Target, the toxin HigB-2 from Enterobacterales: MTMNYIEFIETSVFARQREALLTEDEYRAFQEMLIINPLEGDLIQGTGGCRKVRFAPASHCKGKSGGIRSIYYFQNSEGRIWLFMAYPKNKKDSLSGEEKNALKSIIHQLKEGSL

Starting design, a 94-residue minibinder: MSEKRKLKVDGVDGEASEEQLKRFFELAERLENGEELSEEEVDQMGEVLGAVESNELSRKLAKIAFRKSVDSPILLKFQMKQFRKVRKAYEENQ

The site centres on the target's strand residues F84, M85 and Y87. On one side lies a helix bearing S12, V13, R16 and A20, and on the other a helix bearing E99, L103 and I106. The binder covers this surface mainly with helix 3, supported by the flanking loops and helix 4.

All structures and outcomes here are computed predictions, with nothing measured in a lab. Each step changes the binder and is compared with the parent sequence, the best design so far. Only steps expected to help are carried forward.

Q: What does L57I do in helix 3?

A: It is expected to help, and joins the parent sequence. Leucine rests against the target's T11, W82, F84 and I106, while isoleucine settles on I106 and L110. The branched side chain may fit the target helix better, although the contacts alone do not explain the gain.

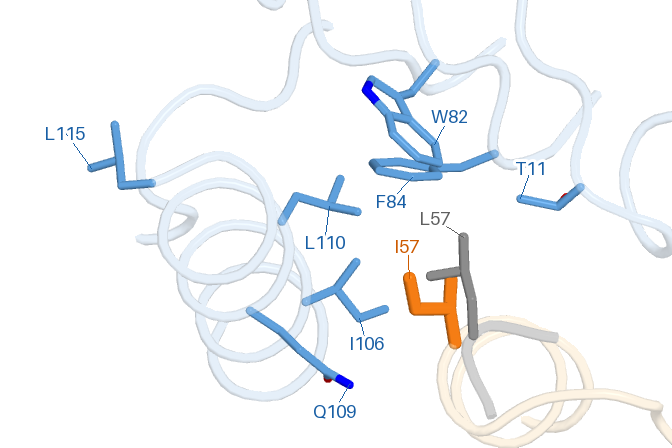
L57I beside target F84, I106 and L110, with the old side chain gray, the new one orange and target residues blue. Each close-up shows one of several predicted models, with close polar atoms joined by dashes; the description keeps to bonds found in a majority of the models.

Q: How does S72T, in the loop after helix 3, fare?

A: This change is expected to hurt. Threonine keeps the contact with target P88 and adds a hydrogen bond to N90, but binder K68 loses its bond to the backbone of target S94. The new bond may come at the cost of disturbing its neighbours.

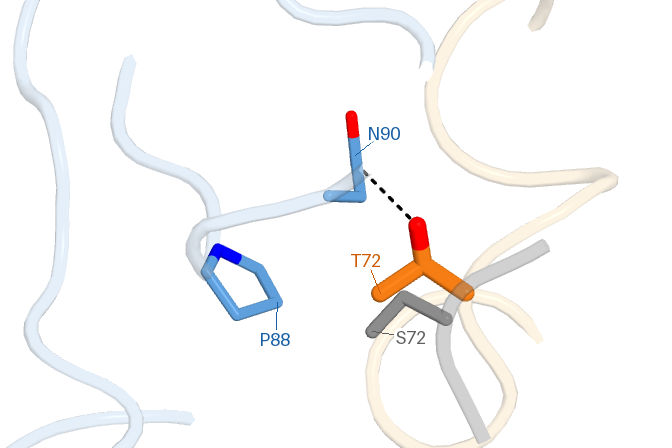
S72T with target P88 and N90.

Q: What comes of E56T+L61V+L75F, spanning helices 3 and 4?

A: Together they are expected to hurt badly. In the parent sequence, E56 hydrogen-bonds to target Q109, L61 lies against target T11, F84 and I106, and L75 nestles among target Q17, L21, Y87 and P88. The variant cannot be placed reliably on the target, and no single change can be blamed.

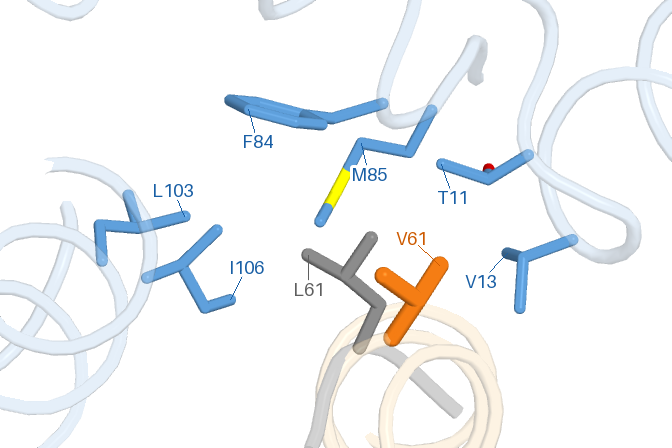
L61V laid onto the earlier design's pose, near target T11, F84 and I106.

Q: Does F78Y in helix 4 matter?

A: It is expected to make little difference. Phenylalanine touches the target's R16 and A20, and tyrosine keeps only A20, which suggests that the ring's contact with R16 contributes little.

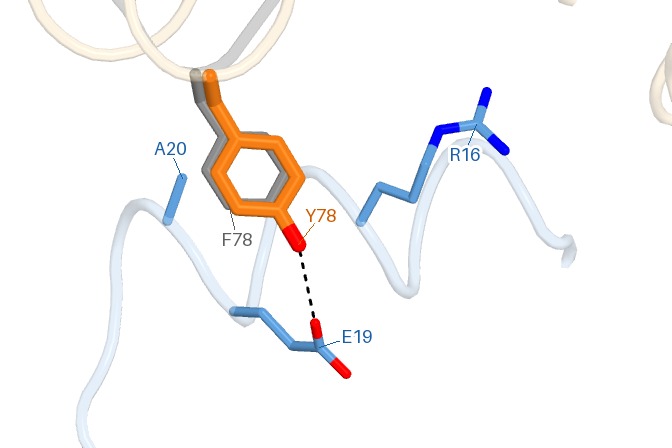
F78Y beside target R16, E19 and A20.

Q: What about L61H in helix 3?

A: Histidine is expected to hurt severely. Leucine sits against the target's T11, F84 and I106, whereas the variant has no dependable binding arrangement. A polar ring probably suits this largely nonpolar patch poorly in both shape and chemistry.

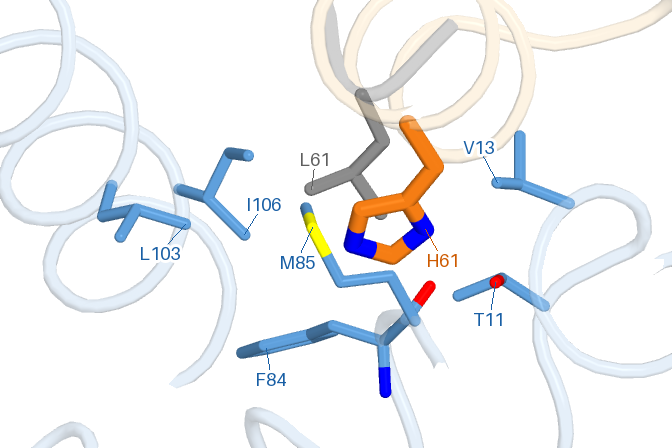
L61H laid onto the earlier design's pose, among target V13, F84 and I106.

Q: How do the aromatic changes S58Y+L75F+F78W turn out?

A: They are expected to hurt greatly. Binder S58 in helix 3 normally hydrogen-bonds to target S12, while L75 and F78 cover the patch around target A20 and L21. No trustworthy complex emerges with the larger rings, perhaps through crowding. Both steps containing L75F fare poorly, but neither isolates it.

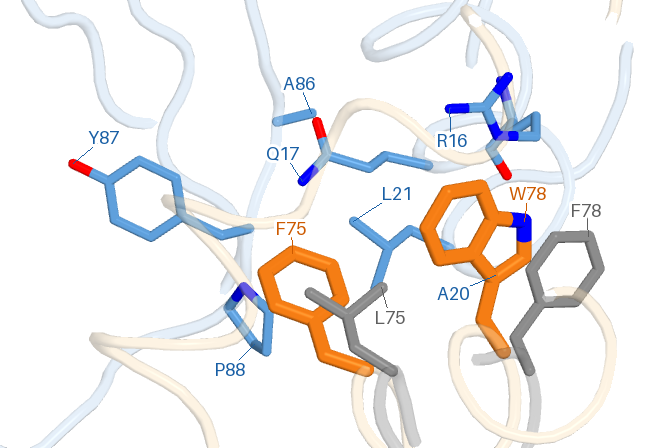
L75F and F78W laid onto the earlier design's pose, near target A20, L21 and Y87.

Q: What is the effect of A65L in helix 3?

A: It is expected to hurt. Alanine only grazes the target's V13, Q17 and M85. Leucine presses on V13 and Q17, but binder K68 loses backbone hydrogen bonds with target N90, D93 and S94. Extra bulk here may shift the helix away from that loop.

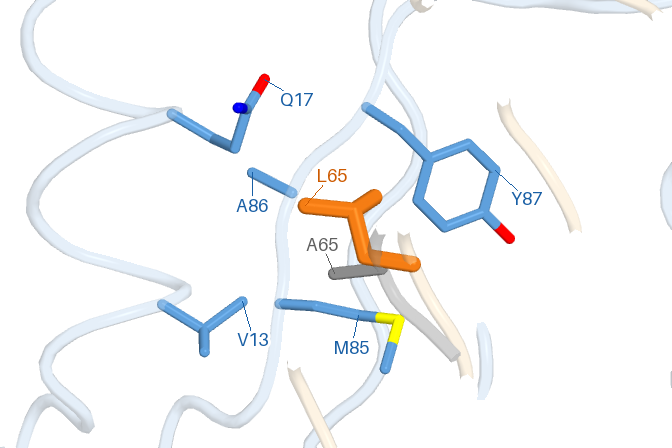
A65L with target V13, Q17 and M85.

Q: And E53Y, in the loop before helix 3?

A: Tyrosine is expected to hurt. Glutamate forms a hydrogen bond with target S12 and a salt bridge with R16; tyrosine offers only a hydrogen bond to R16. Binder S58 also loses a bond to target S12, so the acid may help position this whole region.

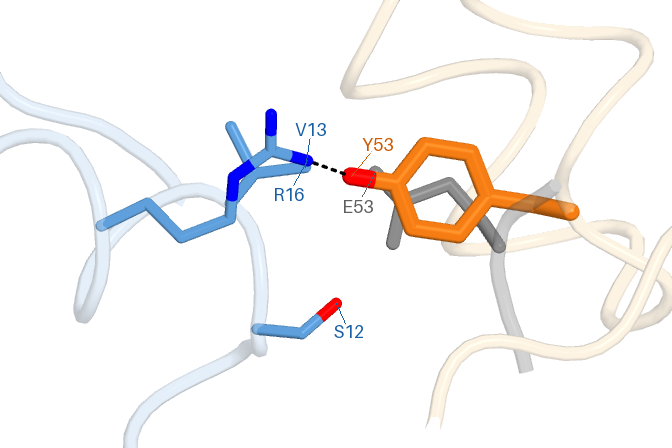
E53Y with target S12, V13 and R16.

Q: What happens with A62T in helix 3?

A: The expected effect is neutral. Alanine brushes target V13, and threonine brushes both V13 and R16. Binder K68 loses its bond to the backbone of target S94, as it does with S72T, so that loss alone need not be costly.

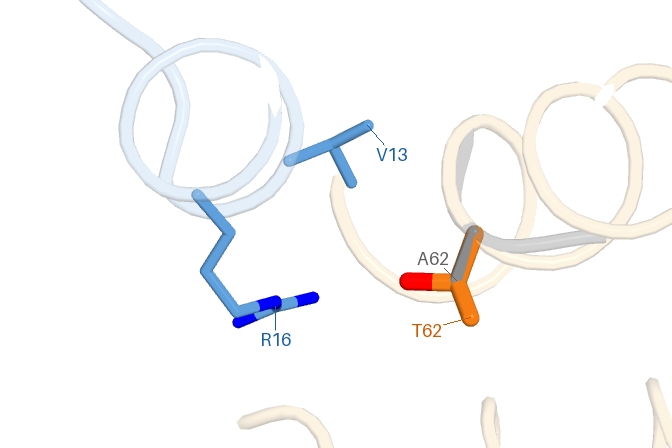
A62T beside target V13 and R16.

Q: How does the design respond to I64N in helix 3?

A: This step is expected to hurt a great deal. Isoleucine fits against the target's M85, E99 and L103, and with asparagine the binder finds no convincing placement. Burying a polar amide between methionine and leucine would probably cost it its bonds to water with little in return.

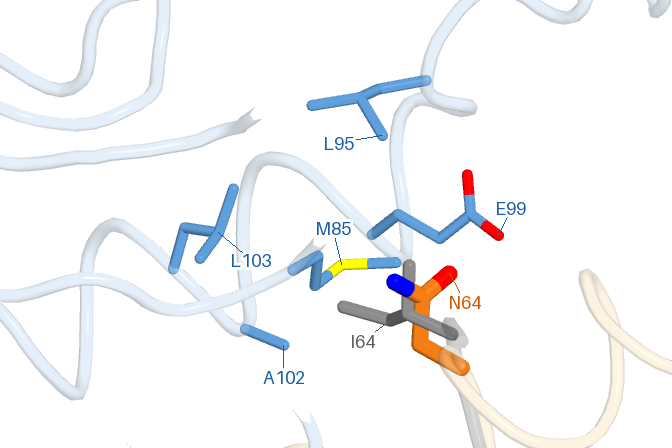
I64N with target M85, E99 and L103.

Q: What does the combination S54P+K68F+F78E do?

A: It is expected to help greatly, and all three changes enter the parent sequence. In the loop, S54 has no lasting contact, while proline leans on target S12. In helix 3, K68 touches target Y87 and makes backbone hydrogen bonds along the nearby loop; phenylalanine instead lies against target M85, Y87, D93 and L95. In helix 4, E78 keeps the contact with target A20 but gives up R16. Filling a nonpolar hollow with F68 is a plausible cause, though no variant separates the three.

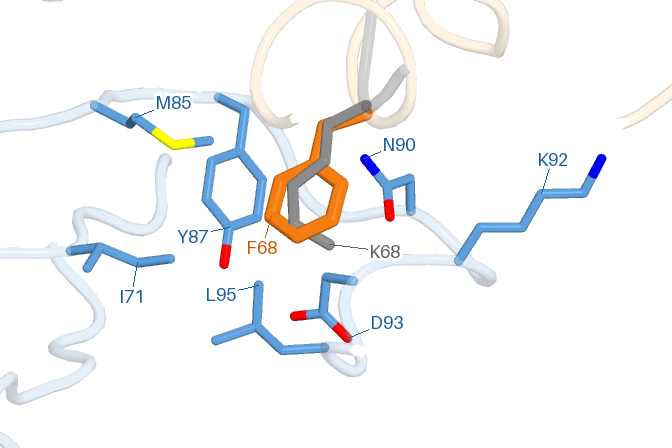
K68F among target M85, Y87, D93 and L95.

Q: Where does E53Q+I57V+F68W leave the design?

A: The set is expected to hurt. Glutamine loses the salt bridge to target R16 and scarcely reaches S12, while valine keeps target I106 but trades L110 for Q109. Tryptophan touches more of the target loop and hydrogen-bonds to N90 and E99. A wider footprint at one position does not ensure a better design, though tryptophan's own effect is unknown.

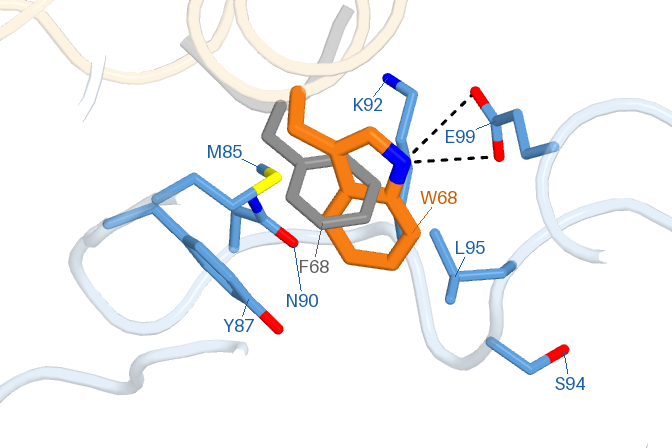
F68W with target M85, Y87, N90 and E99.

Q: What follows from A65E in helix 3?

A: Glutamate is expected to hurt sharply. Alanine now sits against target M85; its replacement contacts target V13 and forms a salt bridge with R16. Since leucine also fares worse here, limited room is a likelier explanation than charge alone.

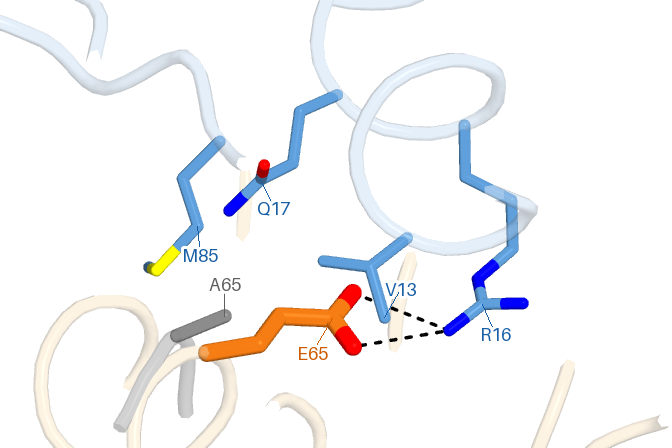
A65E near target V13, R16 and M85.

Q: How does K60F+A65R+L75E, across helices 3 and 4, compare?

A: These changes are expected to hurt heavily. In the parent sequence, K60 bonds to target S105 and lies along I106, A65 meets target M85, and L75 fills the space by target L21 and Y87. The variant's position on the target is uncertain. A long arginine at 65 or a buried charge at 75 could each be responsible, and K60F cannot be cleared.

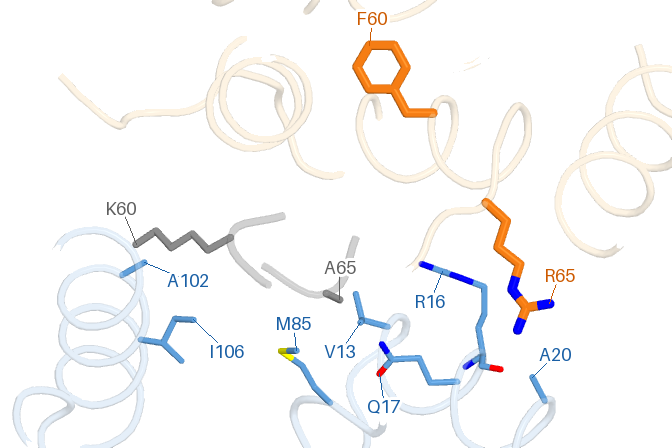
A65R and K60F laid onto the earlier design's pose, near target V13, M85 and I106.

Q: What about E53P+I57A+K60V, around the start of helix 3?

A: This trio is expected to hurt badly. Proline gives up the links to target S12 and R16, alanine keeps target I106 but loses L110, and valine touches target A102 and I106 without bonding to S105. Binder P54 and S58 also lose contacts with target S12. Several losses probably add up.

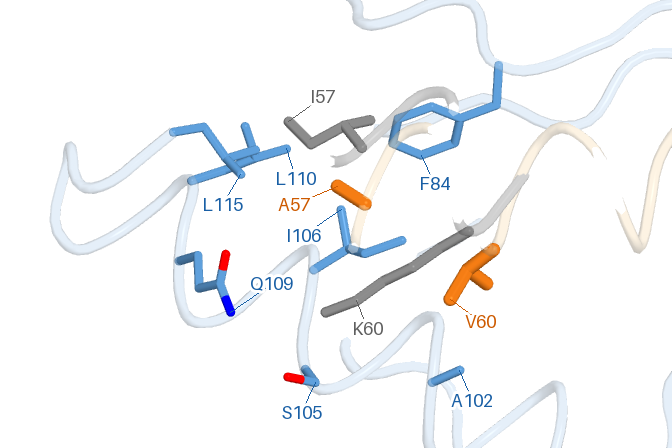
I57A and K60V beside target A102, S105, I106 and L110.

Q: Does I74L in helix 4 alter the picture?

A: It is expected neither to help nor to hurt. Isoleucine meets the target's A20 and L21, and leucine meets L21 and P88. Binder E78 gains target R16, while L75 loses target Q17 and Y87, in what looks like an even exchange.

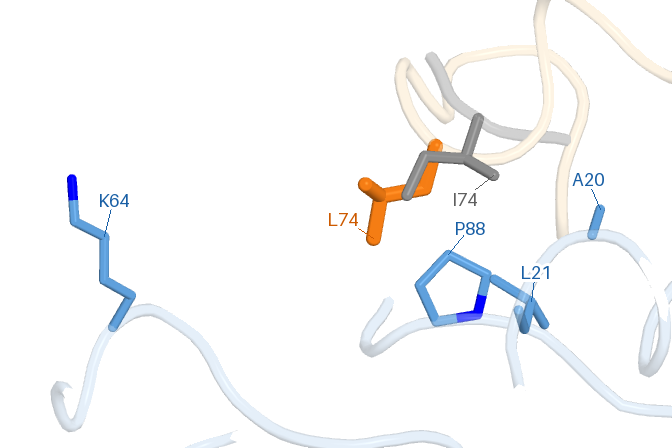
I74L with target A20, L21 and P88.

Q: How does L61I in helix 3 fare?

A: Isoleucine is expected to help, and becomes part of the parent sequence. It keeps the target's F84 and I106 and exchanges T11 and M85 for V13, while binder I57 gains target F84. Size and nonpolar character are unchanged, so the benefit probably comes from shape.

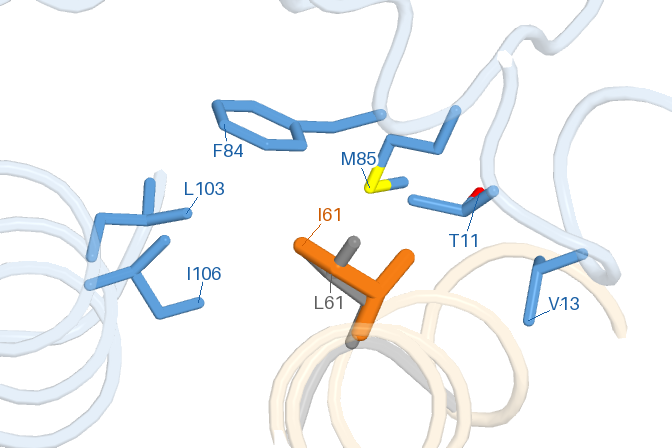
L61I among target V13, F84 and I106.

Q: What does D43K do in helix 2?

A: No appreciable effect is expected. Aspartate has no stable partner on the target, whereas lysine forms a salt bridge with target E98. Such a pair at the rim may add little because water competes for both charges.

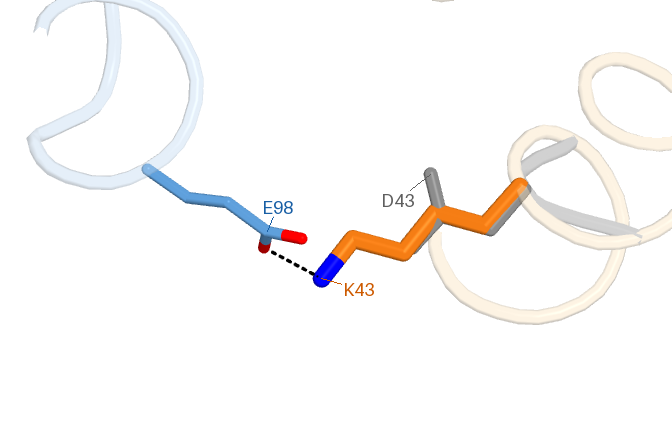
D43K with target E98.

Q: What is the effect of E53N in the loop before helix 3?

A: It is expected to hurt severely. The shorter, neutral asparagine loses the salt bridge to target R16 and only skims S12. Binder P54 and S58 lose their hold on target S12 as well, supporting the idea that glutamate anchors this end of the interface.

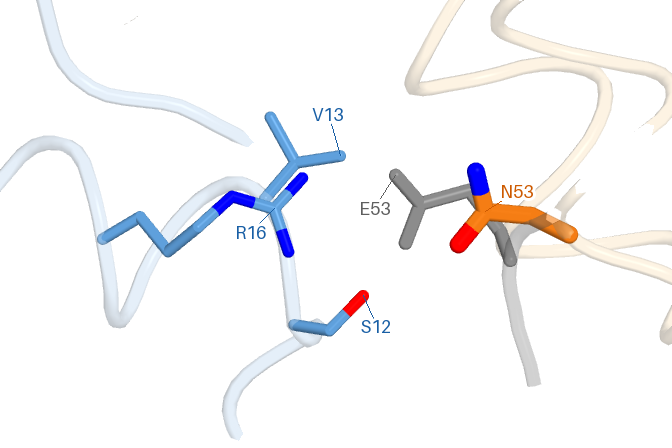
E53N beside target S12, V13 and R16.

The best design overall carries S54P+L57I+L61I+K68F+F78E. It is predicted to bind far better than the start, with a confidently modelled interface.

Its sequence: MSEKRKLKVDGVDGEASEEQLKRFFELAERLENGEELSEEEVDQMGEVLGAVEPNEISRKIAKIAFRFSVDSPILLKEQMKQFRKVRKAYEENQ

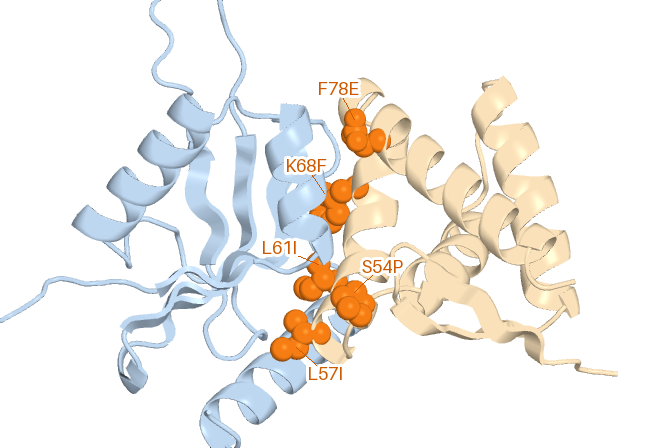
The whole final complex, with the target pale blue, the binder pale orange and side chains that differ from the start as orange spheres.

For this target, the predictions favor a nonpolar face on binder helix 3. Isoleucines at 57 and 61 cover target F84 and I106, and I64 meets target M85 and L103. Phenylalanine at 68 lies against target M85, Y87 and L95, although its support comes only in combination with P54 and E78. Position 65 does best as a small alanine. Leucine at 75, by target L21, Y87 and P88, looks worth keeping, though it is never changed alone.

Beside this core, the predictions favor glutamate at binder position 53, paired with target R16 and sharing target S12 with binder S58. They tolerate modest changes at 43, 62, 74 and 78. They disfavor polar side chains at 61 and 64, bulk at 65, threonine at 72 and loss of the acid at 53, even where the replacement makes a new contact of its own.